# Mutations in a nanobody designed against a DUF1858 domain-containing protein

The target is a DUF1858 domain-containing protein from Bacteria candidate phyla.

Target sequence: MEKISKDMHVEAVLTEYPGLTKVFIELGLPCLVCGQSYWGTIADLAEKHHVNVDTLIDKLNEELRKVNEKL

Starting nanobody, numbered sequentially along the chain: QVQLVESGGGLVQAGGSLRLSCAASGFTSSIYSMRWYRQAPGKEREWVAAIDSKGGDTYYADSVKGRFTISRDNAKNTVYLQMNSLKPEDTAVYYCNVLVIRSLKSIEQYWGQGTQVTVSA

In silico complex, binder last:
Amino acid sequence: MEKISKDMHVEAVLTEYPGLTKVFIELGLPCLVCGQSYWGTIADLAEKHHVNVDTLIDKLNEELRKVNEKL
Amino acid sequence: QVQLVESGGGLVQAGGSLRLSCAASGFTSSIYSMRWYRQAPGKEREWVAAIDSKGGDTYYADSVKGRFTISRDNAKNTVYLQMNSLKPEDTAVYYCNVLVIRSLKSIEQYWGQGTQVTVSA
């Protein structure tokens, strides 16, 4: 299974894995389908909002494992 | 060839209504999101509304919530913006925008030519 990486586009990731939206919200990231901050990559969004990209990626991949239902 | 054609703009008095349309053609891939933006003279282009492909989930800028309604007709590949209770500050060129997702690392955007909306006091 492909892991989430920082060069992926926010809209593409959320389209493929809608359940990951909550990770962005928990880190205080703004509207992810609006026309402003989400048009870039995960790295671009994290930089704009002063969020550590490695932390964001770790949380996204942690949540992705839960969605894949290995428990 | 890919085309986005906006229509329905015009001159209307404050408090009035207009319905914008954007017909999309020439797309060979699934359209992820259809959106409306606007740009007033001397200002930056701003997002107005969006509708996604999966269930018609709709999103609005705070300045238009409760007054504007976005909808789509999948059979015609057309997105609409119903604008009610129009105000002079809604005066702008309105642009249709389409987002196509090619892969997790590749997206494309397409823009229409715009349609003028003028709201007189």

All structures and outcomes here are computational predictions, untested by experiment.

## CDR3 and position 52 of CDR2

The first mutant carries L104V, which shortens a hydrophobic side chain in the nanobody's CDR3. Leu104 has no assignable contacts, since the starting design cannot be placed reliably on the target. Computed binding goes down, and the starting design remains the current lead. The valine mutant has no reliable placement either, so contacts cannot explain the difference.

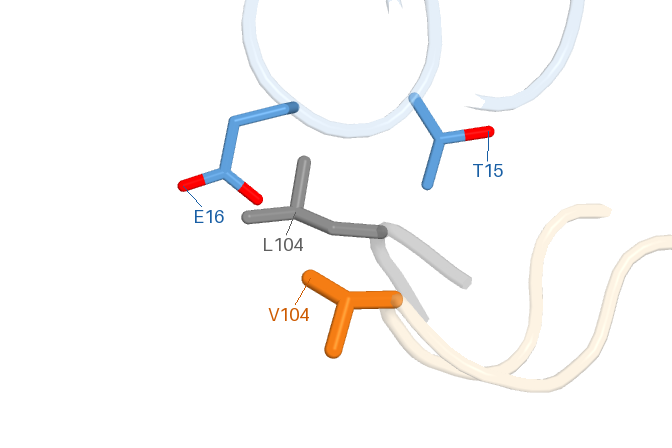
L104V near target Thr15 and Glu16, with the old binder laid onto the new pose, the old side chain in gray, the new one in orange and target residues in blue. Each close-up shows one of several predicted models, with close polar atoms joined by dashes; the description keeps to bonds found in a majority of the models.

The next mutant combines D52Y in CDR2 with K105R in CDR3, where neither Asp52 nor Lys105 has a defined partner. Computed binding goes up, and both mutations pass into the current lead. Tyr52 hydrogen-bonds to target Glu11 and rests against Thr15. Arg105 forms salt bridges with target Glu2 and Asp7, hydrogen-bonds to Ser5, and lies against Asp7 and Met8. Lysine is also positive, but arginine's broad guanidinium group can engage several oxygens at once, which may suit this acidic loop region. This mutant alone cannot divide the credit between the two mutations.

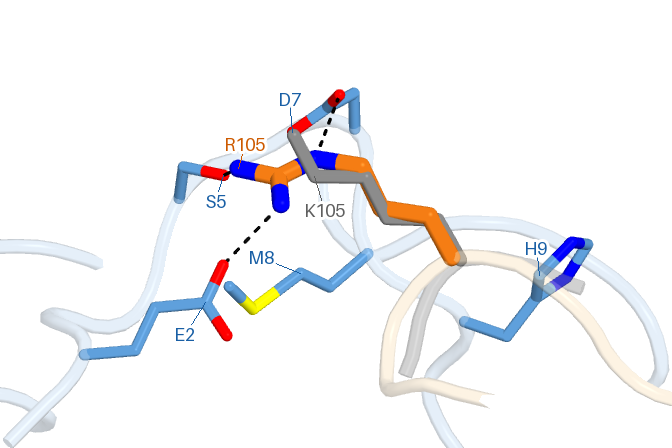
K105R with target Glu2, Ser5, Asp7, Met8 and His9.

L99Y and R105N are then made together in CDR3. In the current lead, Leu99 sits against target Trp39 and Arg105 pairs with Glu2 and Asp7. Computed binding goes down, and the pair is discarded. The nanobody no longer has a well-defined position on the target. Short, neutral asparagine cannot form the salt bridges, and tyrosine may be too bulky beside Trp39, but either mutation could be responsible.

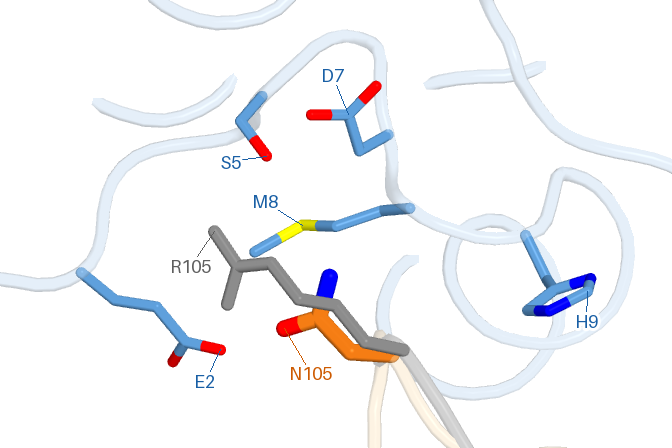
R105N with target Glu2, Ser5, Asp7, Met8 and His9.

Y52D restores the original CDR2 aspartate, removing the tyrosine that touches target Glu11 and Thr15. Computed binding is about the same, and the current lead keeps Tyr52. Asp52 makes no persistent contact with the target. Because this mutant differs from the start only by K105R, the arginine appears to account for most of the earlier gain, with the tyrosine adding little in this background.

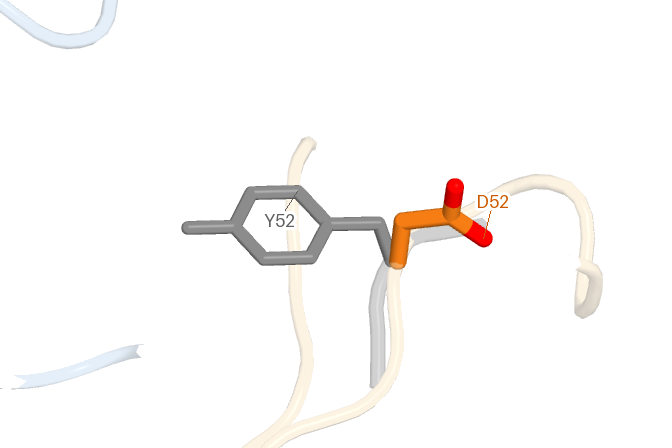
Y52D, with the old binder laid onto the new pose and no target residue close enough to be drawn.

## CDR3 and CDR1 near target Trp39 and Thr15

At the base of CDR3, N97V replaces an asparagine that only grazes target Trp39. Computed binding hardly moves, so Asn97 stays. Val97 has no lasting contact with the target, which suggests that a hydrophobic side chain of this size finds nothing to bury itself against.

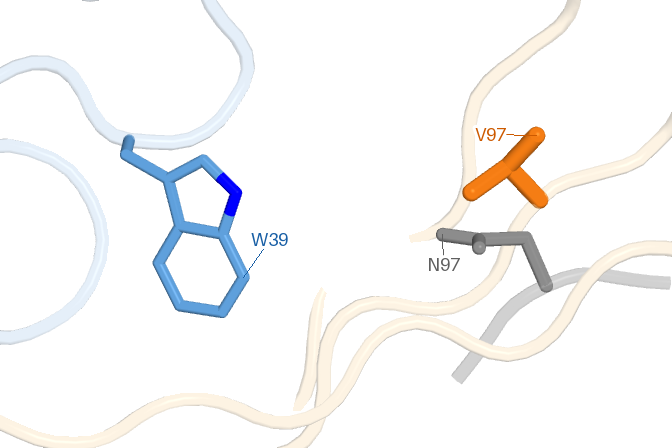
N97V with target Trp39.

S33T adds a methyl group to a CDR1 serine that makes only faint contact with target Thr15. Computed binding goes up, and the mutant becomes the current lead. Thr33 hydrogen-bonds to Thr15, and further contacts appear: nanobody Ile31 with target Glu16, framework Trp47 with target Cys34, and nanobody Tyr52 with target Pro18. Threonine keeps the hydroxyl but branches at the beta carbon, which may hold that hydroxyl in a useful direction and help the neighboring residues settle on the target.

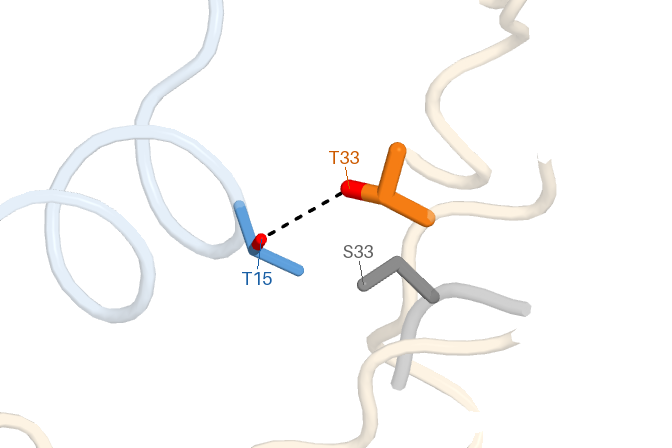
S33T with target Thr15.

In CDR3, I101P replaces an isoleucine that lies against Ala12, Thr15 and Glu16 of a target helix. Computed binding goes up sharply, and Pro101 joins the current lead. The proline still covers Ala12 and Thr15 but no longer reaches Glu16. Nanobody Tyr52 gains a hydrogen bond to target Thr21, while nanobody Lys54 loses a salt bridge with target Glu16. These exchanges do not readily explain so large a gain. Proline's ring restricts the backbone, so it may favor a loop shape that fits the helix while offering a compact nonpolar surface.

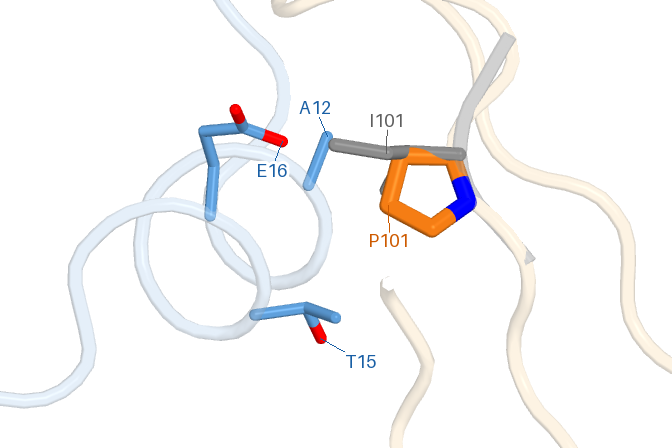
I101P with target Ala12, Thr15 and Glu16.

## The CDR2 face

Y52E puts an acidic side chain in place of nanobody Tyr52, which now lies across target Leu14, Thr15 and Pro18 and hydrogen-bonds to Thr21. Computed binding goes down steeply, and the mutation is dropped. Glu52 has no stable partner, and the nanobody shifts on the target. Its Ile31 leaves Thr15 and Glu16, and its Thr33 loses the hydrogen bond to Thr15. A new salt bridge between nanobody Arg35 and target Glu11 does not compensate. The cause could be the added charge, the missing ring or both.

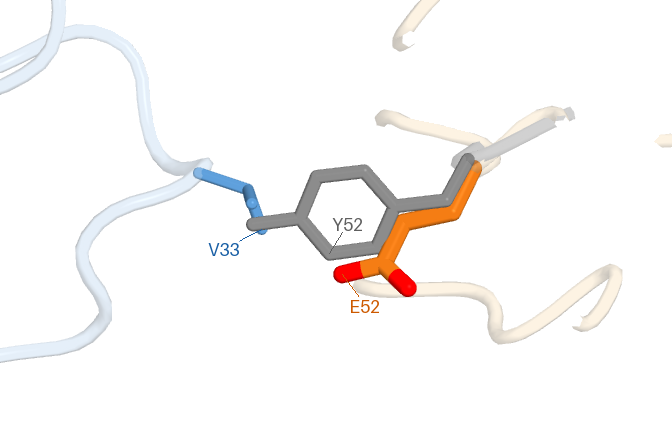
Y52E with target Val33, the old binder laid onto the new pose.

Y52N replaces the same tyrosine, with its contacts to target Leu14, Thr15, Pro18 and Thr21, by a small neutral amide. Again computed binding goes down by a wide margin, and Tyr52 is retained. Asn52 fails to hold on to the target, the pose moves, and the same CDR1 contacts disappear. Nanobody Arg35 pairs with target Glu11 and touches Ser37, to which nanobody Tyr37 also hydrogen-bonds.

Since a neutral residue fares as poorly as an acidic one, loss of the tyrosine is a likelier cause than charge. Aspartate was tolerated here before S33T and I101P, when Tyr52 had different contacts. The tyrosine thus seems to have become important as it settled against Leu14, Pro18 and Thr21.

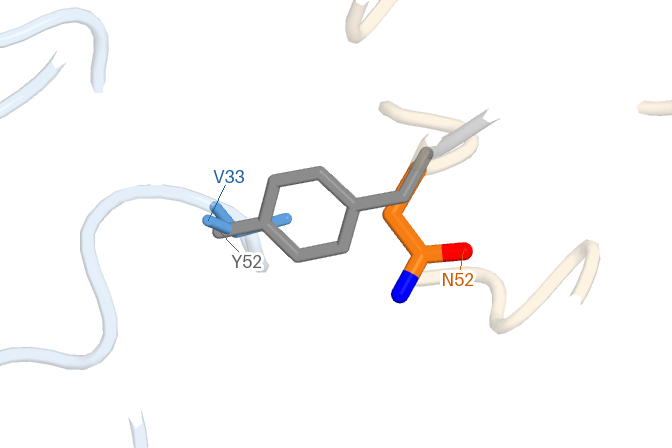
Y52N with target Val33, the old binder laid onto the new pose.

Further along CDR2, Y59F removes the hydroxyl from a tyrosine that rests on target Val33. Computed binding is essentially unchanged, and the current lead keeps Tyr59. Phe59 preserves the Val33 contact and also touches target Thr21. The ring probably supplies what this contact needs, with or without a hydroxyl.

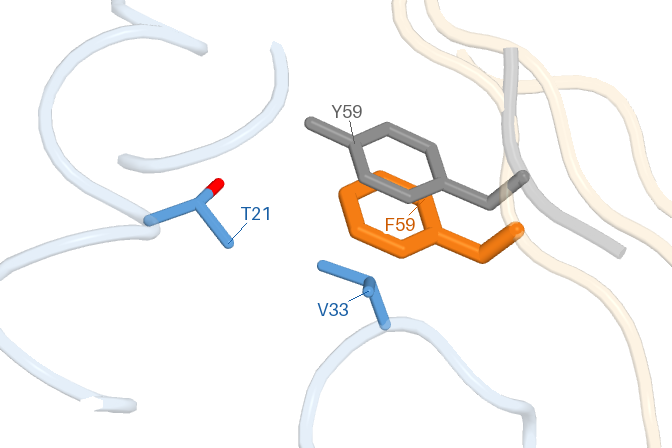
Y59F with target Thr21 and Val33.

D57E lengthens an acidic CDR2 side chain that brushes target Pro18. With computed binding holding level, the mutation is not adopted. Glu57 touches Pro18 just as lightly, and the extra reach apparently brings no partner for its charge within range.

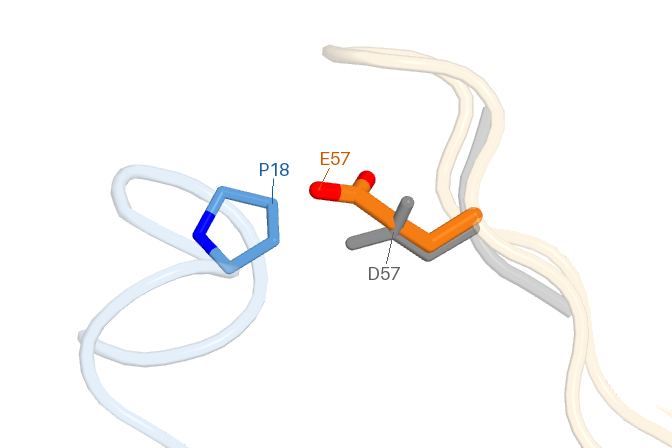
D57E with target Pro18.

## The loops around target Ala12 to Pro18

S103N exchanges a CDR3 serine, in marginal contact with target Ala12, for a larger polar residue. There is no appreciable change in computed binding, and Ser103 stays. Asn103 likewise only skims Ala12, with no hydrogen bond to the target from its amide.

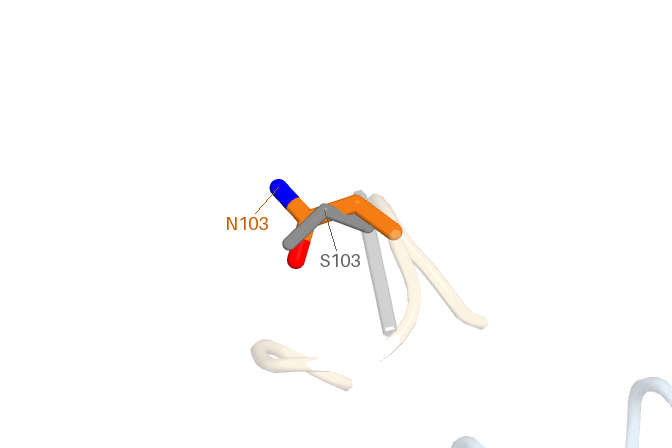
S103N, with no target residue close enough to be drawn.

S103D introduces a negative charge at that same serine beside target Ala12. Computed binding again stays about where it was, and the current lead is unaltered. Asp103 keeps only the slight Ala12 contact. Serine, asparagine and aspartate behave alike, suggesting that this side chain is largely exposed to solvent.

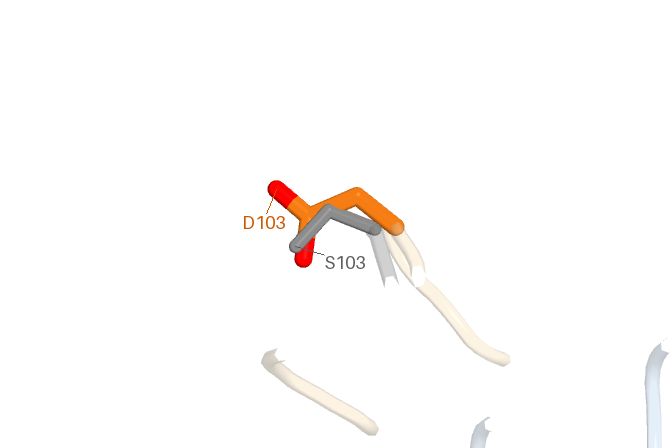
S103D, with no target residue close enough to be drawn.

The next mutant pairs K54Y in CDR2 with P101N in CDR3. Lys54 hydrogen-bonds to the backbone of target Glu16 and lies against Pro18, while Pro101 covers target Ala12 and Thr15. Computed binding goes down markedly, and neither mutation is kept. Tyr54 makes only glancing contact with Glu16 and Pro18, and nanobody Tyr52 loses its hydrogen bond to target Thr21. Asn101 still touches Ala12 and Thr15, and it adds hydrogen bonds to the Ala12 backbone and to Glu16. Those bonds may be outweighed by a more flexible CDR3, by the loss of the lysine's contacts or by both, as the mutations are not tested separately.

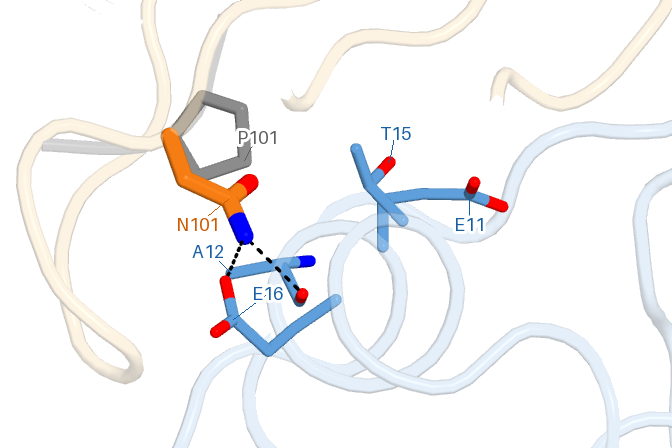
P101N with target Glu11, Ala12, Thr15 and Glu16.

In CDR1, Y32F takes the hydroxyl off a tyrosine that scarcely reaches target Thr15. Computed binding shows little change, so Tyr32 remains. Phe32 makes the same faint contact, implying that the hydroxyl contributes little at the interface.

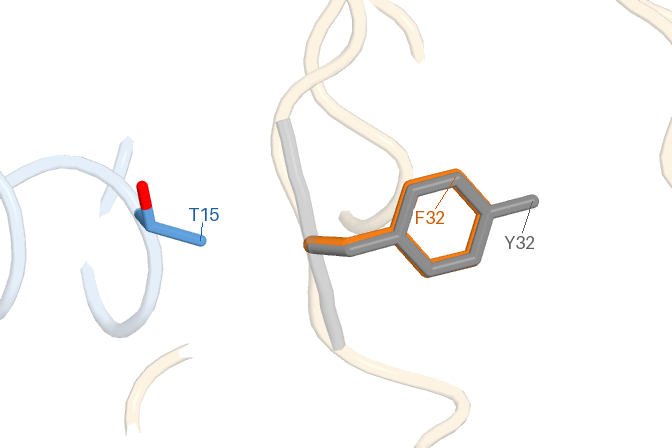
Y32F with target Thr15.

S106D places a carboxylate in CDR3, where Ser106 lightly touches target His9 and Ala12. Computed binding is much as before, and the serine is retained. Asp106 grazes only Ala12 and forms no salt bridge with His9. Although it adjoins nanobody Arg105, this position seems to have little role in recognizing the target.

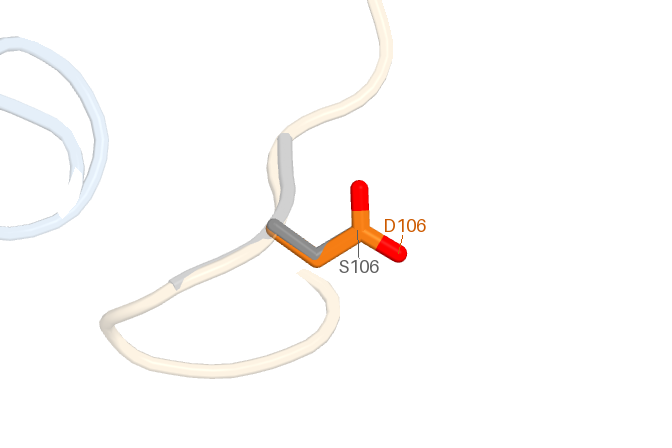
S106D, with no target residue close enough to be drawn.

## The interface as a whole

The best design carries S33T, D52Y, I101P and K105R. Its computed binding is far above that of the start, and its interface is predicted with moderate confidence.

Final sequence: QVQLVESGGGLVQAGGSLRLSCAASGFTSSIYTMRWYRQAPGKEREWVAAIYSKGGDTYYADSVKGRFTISRDNAKNTVYLQMNSLKPEDTAVYYCNVLVPRSLRSIEQYWGQGTQVTVSA

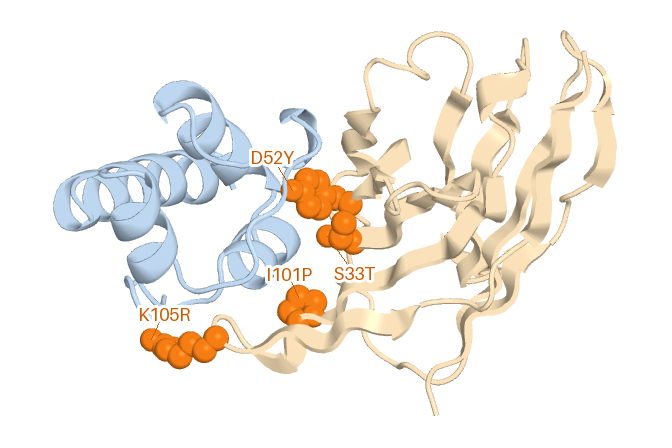
The final complex, with the target in pale blue, the nanobody in pale orange and the side chains that differ from the start as orange spheres.

The predictions favor a binder that engages both the target's acidic N-terminal region and the helical surface that follows it. For target Glu2, Ser5 and Asp7, they favor arginine over lysine at nanobody position 105. Around target Thr15, they favor a compact, rigid proline at 101, a hydrogen-bonding threonine at 33 and a tyrosine at 52 that spans Leu14 and Pro18 to reach Thr21.

Residues kept from the start complete the modelled interface, though their individual contributions are less certain. Nanobody Leu104 nestles among target Glu2, Met8, Val13, Glu16 and Tyr17 and forms a backbone-to-backbone hydrogen bond with His9. Nanobody Ile31 covers target Thr15 and Glu16, and Lys54 reaches the Glu16 backbone. Nanobody Leu99, Ile107 and Gln109 meet target Trp39, while Arg35, Trp47 and Tyr59 lie against the stretch from target Leu32 to Gly35. Either tyrosine or phenylalanine serves at nanobody positions 32 and 59, and the substitutions tried at 57, 97, 103 and 106 make little predicted difference.

The predictions argue against glutamate or asparagine at 52 once the tyrosine is seated, and against the pairs L99Y with R105N and K54Y with P101N. Valine at 104 is also disfavored, though only in the starting background. Above all, they favor preserving the arginine's salt bridges and the close fit around target Thr15, since new polar contacts do not make up for disturbing that fit.